# Mutating a minibinder against a Geobacteraceae fibronectin type-III domain-containing protein

Target sequence: MNAPLSLPTLVNLNVLMSLNPAEALTMKDNVVSALTNHPFFKDIPLGPLEEAGNNLQETLSHTSAGNYAMIPQRDQHLSTVIKELTRVAFRVQLQALDENAQLRTAGLPLLERRTRVPKAHRGPVQQLQGLEVTNLETPGEVLINADSQEAAFGYQFQYTRRDPNLQEDWIDEAPGPHRGCKKIIVRGLDPLNRYSFRGRAIGDDGPGPWSAPVTIPVT

Starting minibinder, 69 residues: MLSKEDVEELIDELVELLSEEDKKKFEKFKEEIMSKEEIEPYDDGEGYYSNPAQNLLVQFLVFVRKLKQ

In silico complex, binder last:
């Protein structure tokens, strides 16, 4: 693993993707104004963004005047403006790598540091769902996937070749726990034996309930 | 709003801004990350990003930083 690197300040794509038509036009104007003749950001094409904005403005004017048959076209142009804003944001982000002060001058919304969200997610993590275990080509290896949980910061998996109802027989998967619950590979199992697998999410209040076991013949 | 195909297109456009040597290195990154239909959330120690497009951009920026090392 590389040495830890702090990420640069990031453009907030959630804000871009949630814009309504009026907000999208306002943001287009702000970005074009900020980036036109910008002393740091060079060679970022703004023409397609301006064209998409003109098309959105045209159709928005019609739907605001009561021509509701044009709503599909307005929404298509909104999607285009959002795509072009995102295209500009990606170029700005790349040019501003390690230049957070410059990024702040591009007129784009920035990702605020994640604040602790009080109370809305303070309950325990839930029972892990969607546990799937499949054989890989290599004998004795399986792939584990499960549904992620917003409140979880870790996931733990166990397996056993014995009765899954005997809690003392479960073996912790190494190198778990993991930060994610996708594409977890368990190696070193004995092929041609049935194994049961289970997982649980780990949250601020401790681990959640174990998933229902999944039993497969390992090949 | 943005499809998976839209995000992949935009990343490919960023790749065209890299040197030819770095484009070749990126092909392995692209195959591992973008073509497997599953994007692992990146956790930088400050949070977990649930937006797939945001997460993919973060992974691309991490890749670009590794090229500078």
């Amino acid at each position: 693993m590389n040495a830890p690197l702090s990420l640069p300040t990031l453009v907030n794509l959630n804000v871009l993707m949630s814009l309504n038509p009026a907000e999208a036009l306002t943001m287009k104007d702000n970005v074009v104004s900020a980036l036109t003749n910008h002393p740091f950001f060079k060679d970022i094409p703004l023409g397609p963004l301006e064209e998409a904005g003109n098309n959105l403005q045209e159709t928005l004017s019609h739907t605001s005047a009561g021509n509701y048959a044009m709503i599909p076209q307005r929404d298509q142009h909104l999607s285009t403006v959002i795509k072009e804003l995102t295209r500009v944001a990606f170029r700005v982000q790349l040019q501003a790598l390690d230049e957070n002060a410059q990024l702040r001058t591009a007129g784009l919304p920035l990702l605020e540091r994640r604040t602790r969200v009080p109370k809305a997610h303070r309950g325990p993590v839930q029972q892990l769902q969607g546990l799937e275990v499949t054989n890989l080509e290599t004998p004795g290896e399986v792939l584990i996937n499960a549904d992620s949980q917003e409140a979880a910061f870790g996931y733990q998996f166990q397996y056993t070749r014995r009765d899954p109802n005997l809690q003392e027989d479960w073996i912790d998967e190494a190198p778990g726990p993991h930060r994610g619950c996708k594409k977890i590979i368990v190696r070193g199992l004995d092929p041609l034996n049935r194994y049961s697998f289970r997982g649980r999410a780990i949250g601020d209040d401790g681990p959640g309930p174990w998933s229902a076991p999944v039993t497969i013949p390992v090949t | 709003m943005l499809s998976k195909e839209d995000v992949e297109e935009l990343i490919d456009e960023l790749v065209e801004l890299l040197s030819e040597e770095d484009k070749k290195k990126f092909e392995k990154f692209k195959e591992e990350i973008m073509s497997k239909e599953e994007i692992e959330p990146y956790d930088d120690g400050e949070g977990y990003y649930s937006n797939p497009a945001q997460n993919l951009l973060v992974q691309f920026l991490v890749f670009v930083r590794k090229l500078k090392q």

The site on this fibronectin type-III domain-containing protein centred on a target helix presenting basic K83 and R87 beside hydrophobic F90 and L94. The binder's helix 1 lay against these residues. Its helix 3 touched the target's F90, Q93 and L94 and reached across to the target's N-terminal loop, including L7 and L10.

All structures and binding outcomes here were computed, and none was measured experimentally. Each round mutated the parent sequence, meaning the best design up to that point, and was compared with it.

## Round 1: L10->F and E46->M

The binder's L10, in helix 1, rested on the target's T86, R87 and F90, while its loop residue E46 grazed target R114. The variant was inferior by the score and was dropped. The phenylalanine also reached target K83 and the methionine settled against R114, but the binder shifted and its V58 left target L10. That loss may have offset the gains.

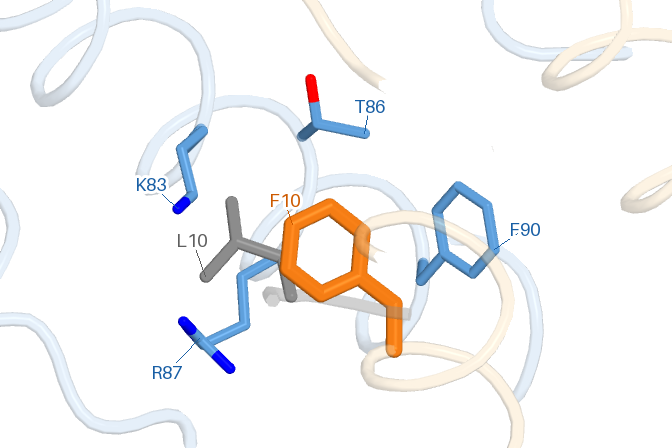
L10->F beside target K83, T86, R87 and F90, with the old side chain gray, the new one orange and target residues blue. These views use one predicted model apiece and draw its polar contacts as dashes; only those that persist from model to model count as bonds in the text.

## Round 2: L10->I and F60->K

Binder L10 sat against target T86, R87 and F90, and F60 in helix 3 brushed target L94. Predicted binding was far weaker, so the parent sequence stayed. The variant could not be placed reliably. A β-branched residue in a helix and a charge near a hydrophobic patch were both plausible costs.

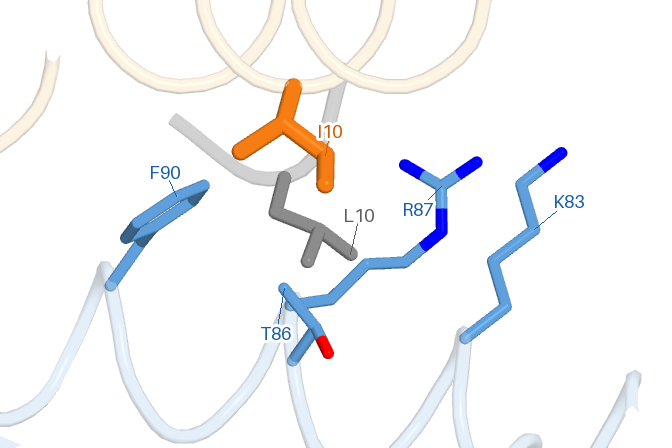
L10->I with target K83, T86, R87 and F90.

## Round 3: L10->F and L57->D

Both binder leucines touched target F90: L10 along with target T86 and R87, and L57, from helix 3, along with target Q93. This pair was predicted to bind more tightly and entered the parent sequence.

The phenylalanine again added target K83. The aspartate stayed against F90 and hydrogen-bonded to Q93, and binder Y42 gained a hydrogen bond to the backbone of target L5. A carboxylate can accept a hydrogen bond from a glutamine amide, which may have helped, although neither mutation was tested alone.

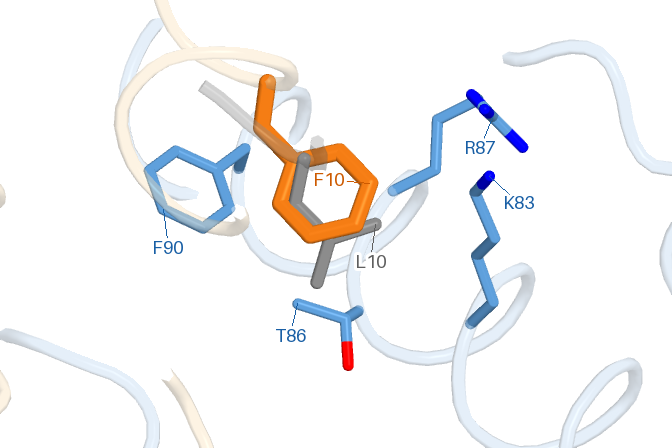
L10->F among target K83, T86, R87 and F90.

## Round 4: Y42->V, Q54->H and D57->Y

The binder's loop residue Y42 lay on target L5 and L7. In helix 3, Q54 hydrogen-bonded to the target backbone at V11 and L13, and D57 to target Q93. The result was far inferior by the score and was discarded. The new tyrosine kept the Q93 bond, but the valine only skimmed L7, the histidine had no lasting partner, and the binder moved. Losing the backbone hydrogen bonds probably mattered.

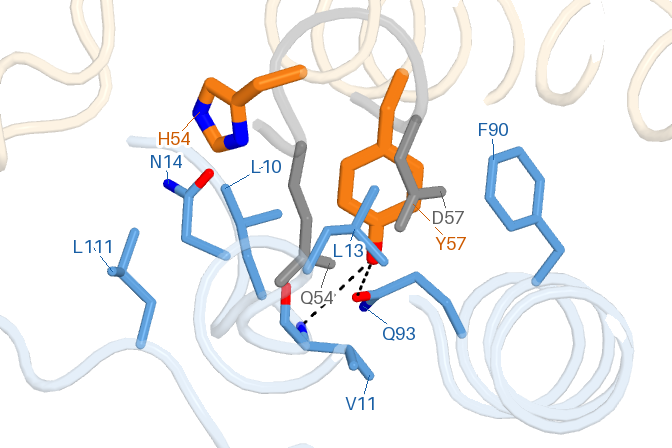
D57->Y and Q54->H with target residues including V11, L13, F90 and Q93.

## Round 5: F10->I, D43->S and G45->E

Binder F10 spanned target K83, T86, R87 and F90. In the binder's loop, D43 formed a salt bridge with target R116, which G45 lightly touched. The variant was predicted to bind much more weakly and was not kept. It bound in a different pose, with the isoleucine missing K83 and both loop positions disengaged. The smaller side chain and the lost charge pair could each have contributed.

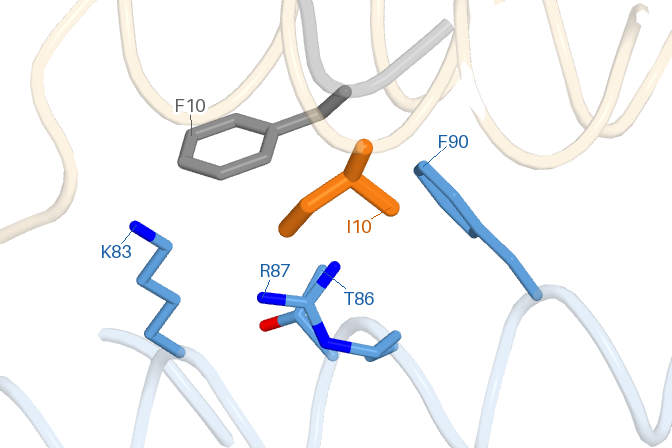
F10->I near target K83, T86, R87 and F90, with the old binder laid onto the new pose.

## Round 6: E13->D, E46->F and D57->Q

E13 in binder helix 1 paired with target R87, binder E46 skirted the target around R114, and binder D57 bonded to target Q93. By the score, the parent sequence remained far superior. The new aspartate preserved the salt bridge and the phenylalanine met target R113 and R114, but the glutamine made no bond to Q93. That loss, or the accompanying shift in pose, may explain the decline.

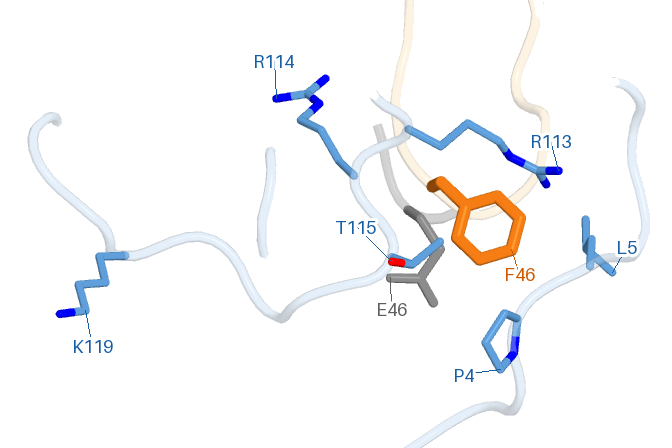
E46->F with target residues including R113, R114, T115 and K119.

## Round 7: Y48->H, D57->E and R65->Y

The binder's loop residue Y48 shared a backbone hydrogen bond with target R114, and its D57 bonded to target Q93. R65, late in helix 3, hydrogen-bonded to target S6 and the backbone of target L97. Much weaker binding was predicted, and the mutations were rejected. Glutamate retained the Q93 bond, but histidine disengaged, and tyrosine lay on target L5 and L97 without arginine's hydrogen bonds. The losses at binder positions 48 and 65 seemed the likelier causes.

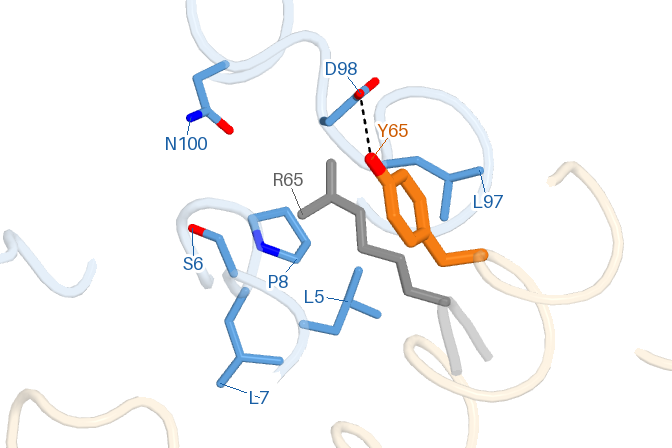
R65->Y with target residues including L5, S6, L97 and D98.

## Round 8: E13->L

Binder E13 formed a salt bridge with target R87. Its replacement proved far inferior by the score and was not retained. No dependable pose emerged. Since leucine cannot pair with arginine's charge, this lone mutation suggested that the position needed an acid.

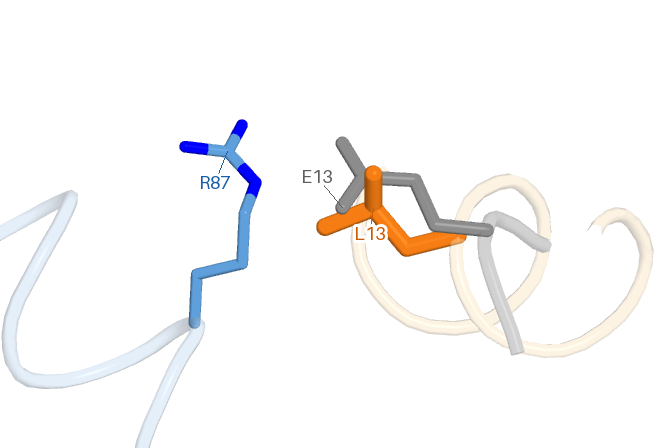
E13->L beside target R87, with the variant laid onto the earlier design's pose.

## Round 9: F10->W and E38->V

Binder F10 fitted among target K83, T86, R87 and F90, whereas the binder's loop residue E38 had no stable target contact. The variant was expected to bind far more weakly, leaving the parent sequence unchanged. Its placement was uncertain. Tryptophan may have been too bulky, though an effect of the valine could not be excluded.

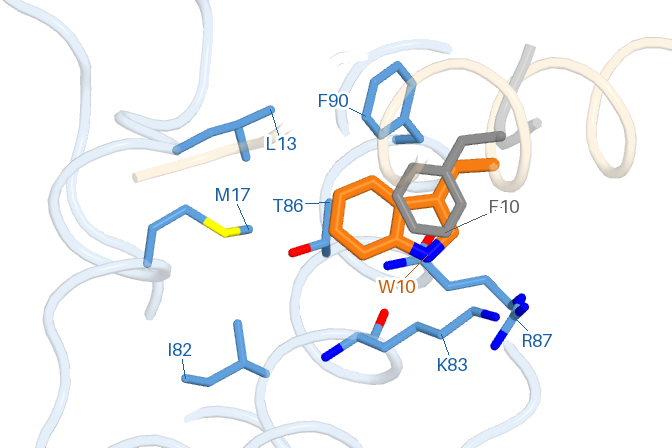
F10->W near target K83, T86, R87 and F90, with the variant overlaid on the earlier design's pose.

## Round 10: D43->W and R65->L

Binder D43 paired with target R116, and binder R65 hydrogen-bonded to target S6 and L97. The double mutant was far inferior by the score and was set aside. There was no trustworthy complex to inspect, but neither hydrophobic replacement seemed suited to reproducing those polar interactions.

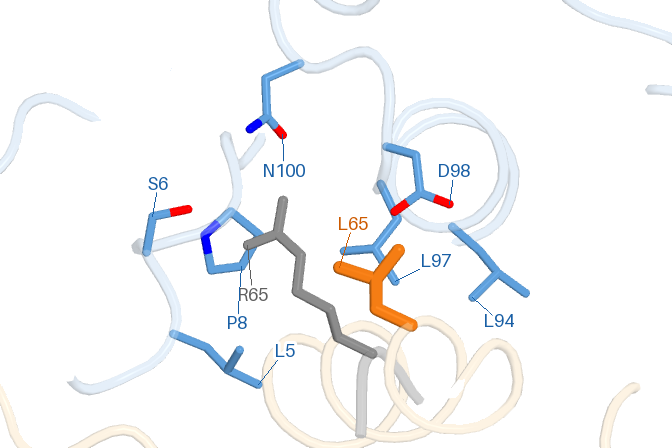
R65->L near target L5, S6, L97 and D98, with the variant laid onto the earlier design's pose.

## Round 11: E9->R, L14->H and E46->D

In binder helix 1, E9 grazed target K83 and R87, and L14 nestled against target F90, R91 and L94. Binder E46 loosely bordered the target around R114. Predicted binding weakened greatly, and nothing was carried forward. The pose was unresolved. Arginine may have repelled the basic patch, and histidine may have been too polar for the leucine's place.

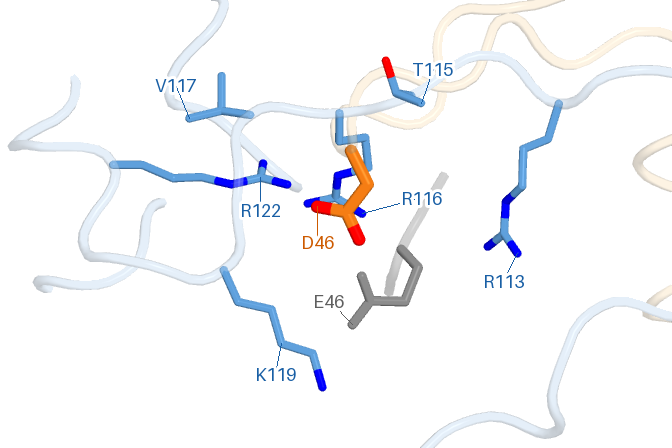
E46->D near target R113, T115, R116 and K119, with the variant overlaid on the earlier design's pose.

## Round 12: P41->E and Q69->D

The binder's loop residue P41 and terminal Q69 made only glancing contact with target R179 and L5, respectively. The score rated the variant far inferior, so the parent sequence stood. Neither acid engaged the target, and binder Y42 lost its hydrogen bond to L5. These modest changes did not explain so large a drop, though proline may have held the loop in shape.

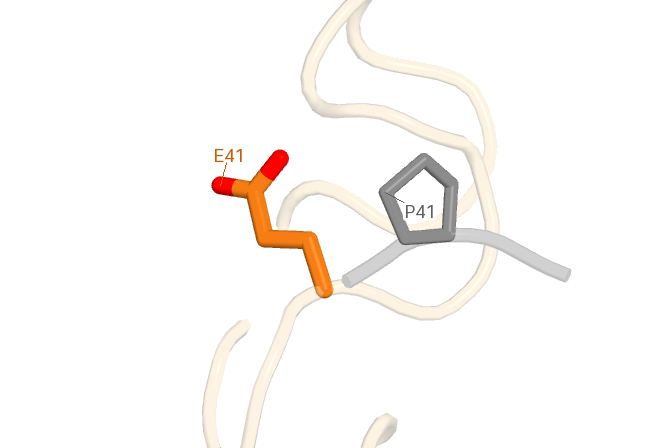
P41->E, with no target residue close enough to be drawn.

## Round 13: D44->R

The binder's loop residue D44 touched target S6, hydrogen-bonded to the backbone of target L7 and formed a salt bridge with target R113. The mutant was predicted to bind more weakly and was dropped. In a shifted pose, the arginine merely brushed target L13 and L111. Reversing the charge probably released one of the loop's attachments.

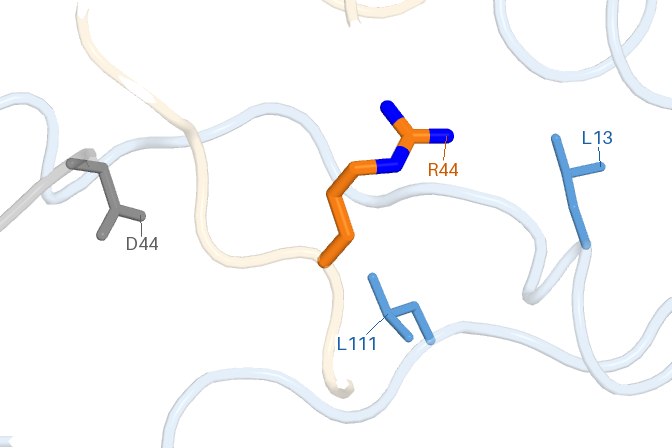
D44->R near target L13 and L111, with the old binder laid onto the new pose.

## Round 14: A53->L

A53, in binder helix 3, had no consistent contact with the target. The leucine variant was superior by the score and became the parent sequence. The longer side chain reached target M17, while binder N51 gained contact with target N14, although binder K68 lost a salt bridge to target D98. Covering more of the nonpolar methionine was the likely benefit.

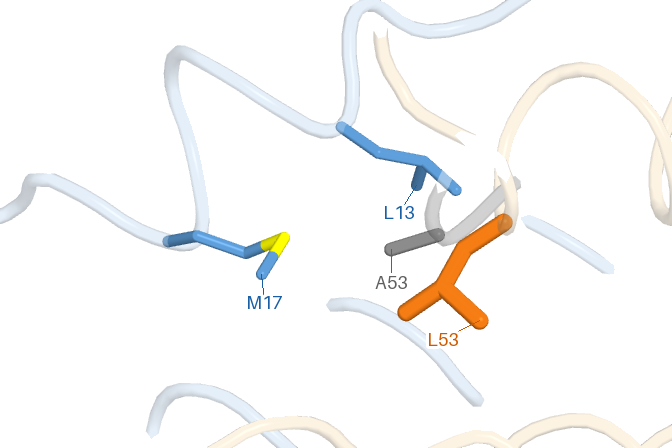
A53->L near target L13 and M17, with the old binder laid onto the new pose.

## Round 15: E46->V and L53->E

Binder E46 now rested on target R114, and binder L53 on target M17. Binding was computed to be far weaker, and neither mutation was kept. The valine met target R113, the glutamate found no steady partner, and the binder shifted, losing the hydrogen bond from its N51 to target N14. This was consistent with a preference for a hydrophobic residue opposite M17.

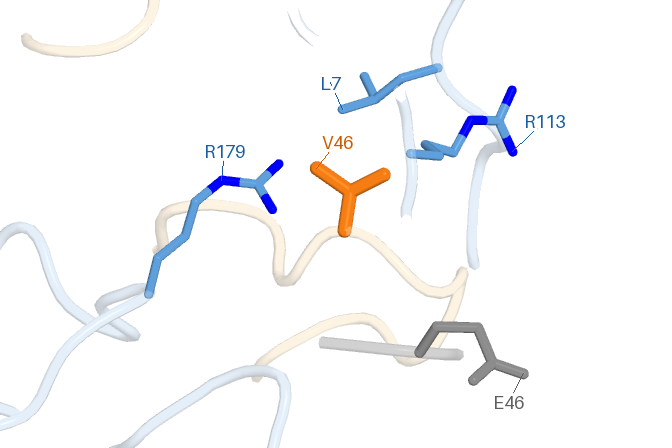
E46->V near target L7, R113 and R179, with the old binder laid onto the new pose.

## Round 16: S3->T, E13->D and E46->M

S3, near the binder's N-terminus, had no regular target contact, while binder E13 paired with target R87 and binder E46 lay on target R114. Tighter binding was predicted, and all three mutations joined the parent sequence.

The threonine remained unengaged, the aspartate kept the salt bridge, and the methionine only skimmed target R116 through K119. These contacts did not explain the gain, and no single mutation could be credited. E13->D and E46->M had each appeared earlier in an inferior combination.

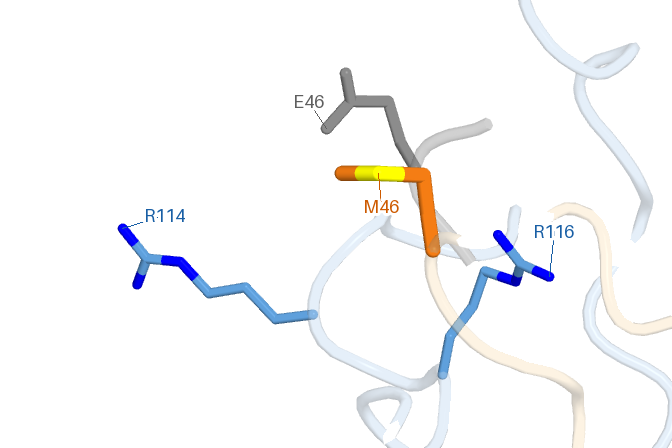
E46->M with target R114 and R116.

## Round 17: Q54->D and L61->M

Binder Q54 hydrogen-bonded to the target backbone at V11 and L13. Further along helix 3, L61 sat against target P8, L10 and Q93. The pair was far inferior by the score and was rejected. The aspartate lost contact, the methionine traded P8 and L10 for target F90, and the binder's loop lost its bonds to target R116 and V117. Unlike glutamine, an aspartate side chain cannot donate hydrogen bonds, which probably contributed.

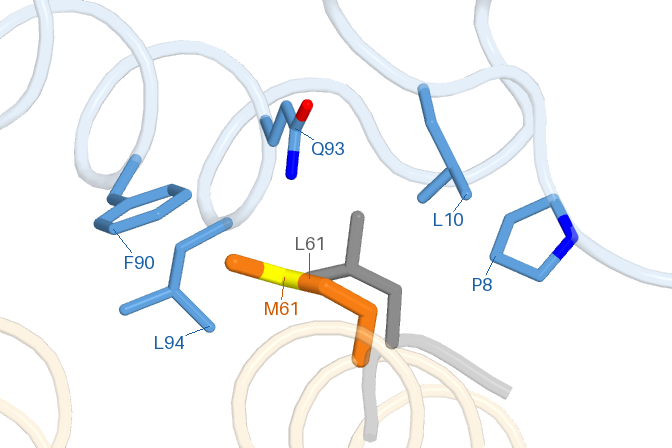
L61->M with target P8, L10, F90, Q93 and L94.

## Round 18: L61->I

Binder L61 contacted target P8, L10 and Q93. With isoleucine there, the design was predicted to bind much more weakly, so leucine stayed. The new side chain touched the same residues, yet the pose shifted and binder D44, G47 and Y48 lost their bonds to target R116 and V117. Side-chain shape here may have set how the whole binder sat.

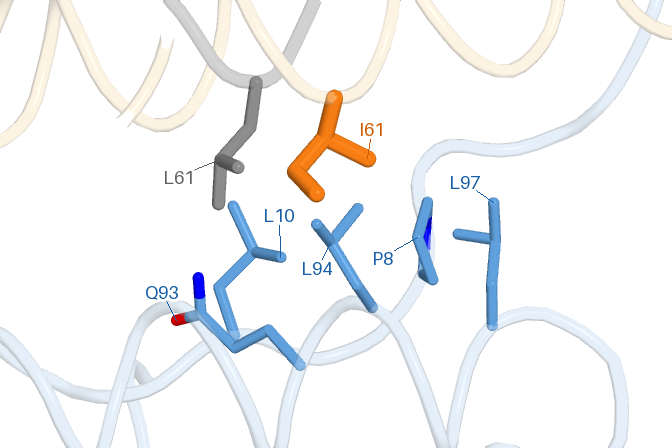
L61->I with target P8, L10, Q93, L94 and L97.

## The design with S3->T, L10->F, E13->D, E46->M, A53->L and L57->D

The best design came from round 16. It was far superior to the start by the score, and its interface was predicted with confidence.

Final sequence: MLTKEDVEEFIDDLVELLSEEDKKKFEKFKEEIMSKEEIEPYDDGMGYYSNPLQNLDVQFLVFVRKLKQ

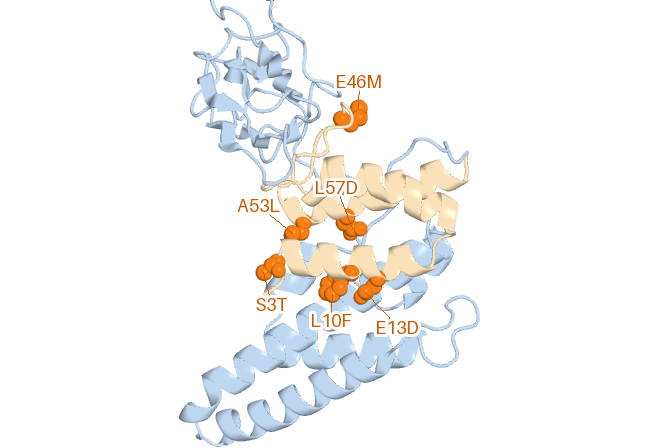
The final complex, with the target pale blue, the binder pale orange and side chains that differ from the start as orange spheres.

## What the target wants from a binder

On binder helix 1, the predictions favored phenylalanine at 10 and leucine at 14 against target F90, with an acid at 13 for target R87. On helix 3, they favored leucine at 53 for target M17, glutamine at 54 for the backbone of target V11 and L13, aspartate at 57 for target Q93, leucine at 61 for target P8 and L10, and arginine at 65 for target S6 and D98. In the binder's loop, they favored aspartate at 44, which ended up paired with target R116. Single mutations supported the choices at 13, 44, 53 and 61, while the rest were inferred from combinations.

The predictions disfavored positive charge facing the target's arginines, the loss of side chains that hydrogen-bond to its backbone, and β-branching at binder position 61. Variants with isoleucine or tryptophan at binder position 10 also fared poorly, though always alongside other mutations.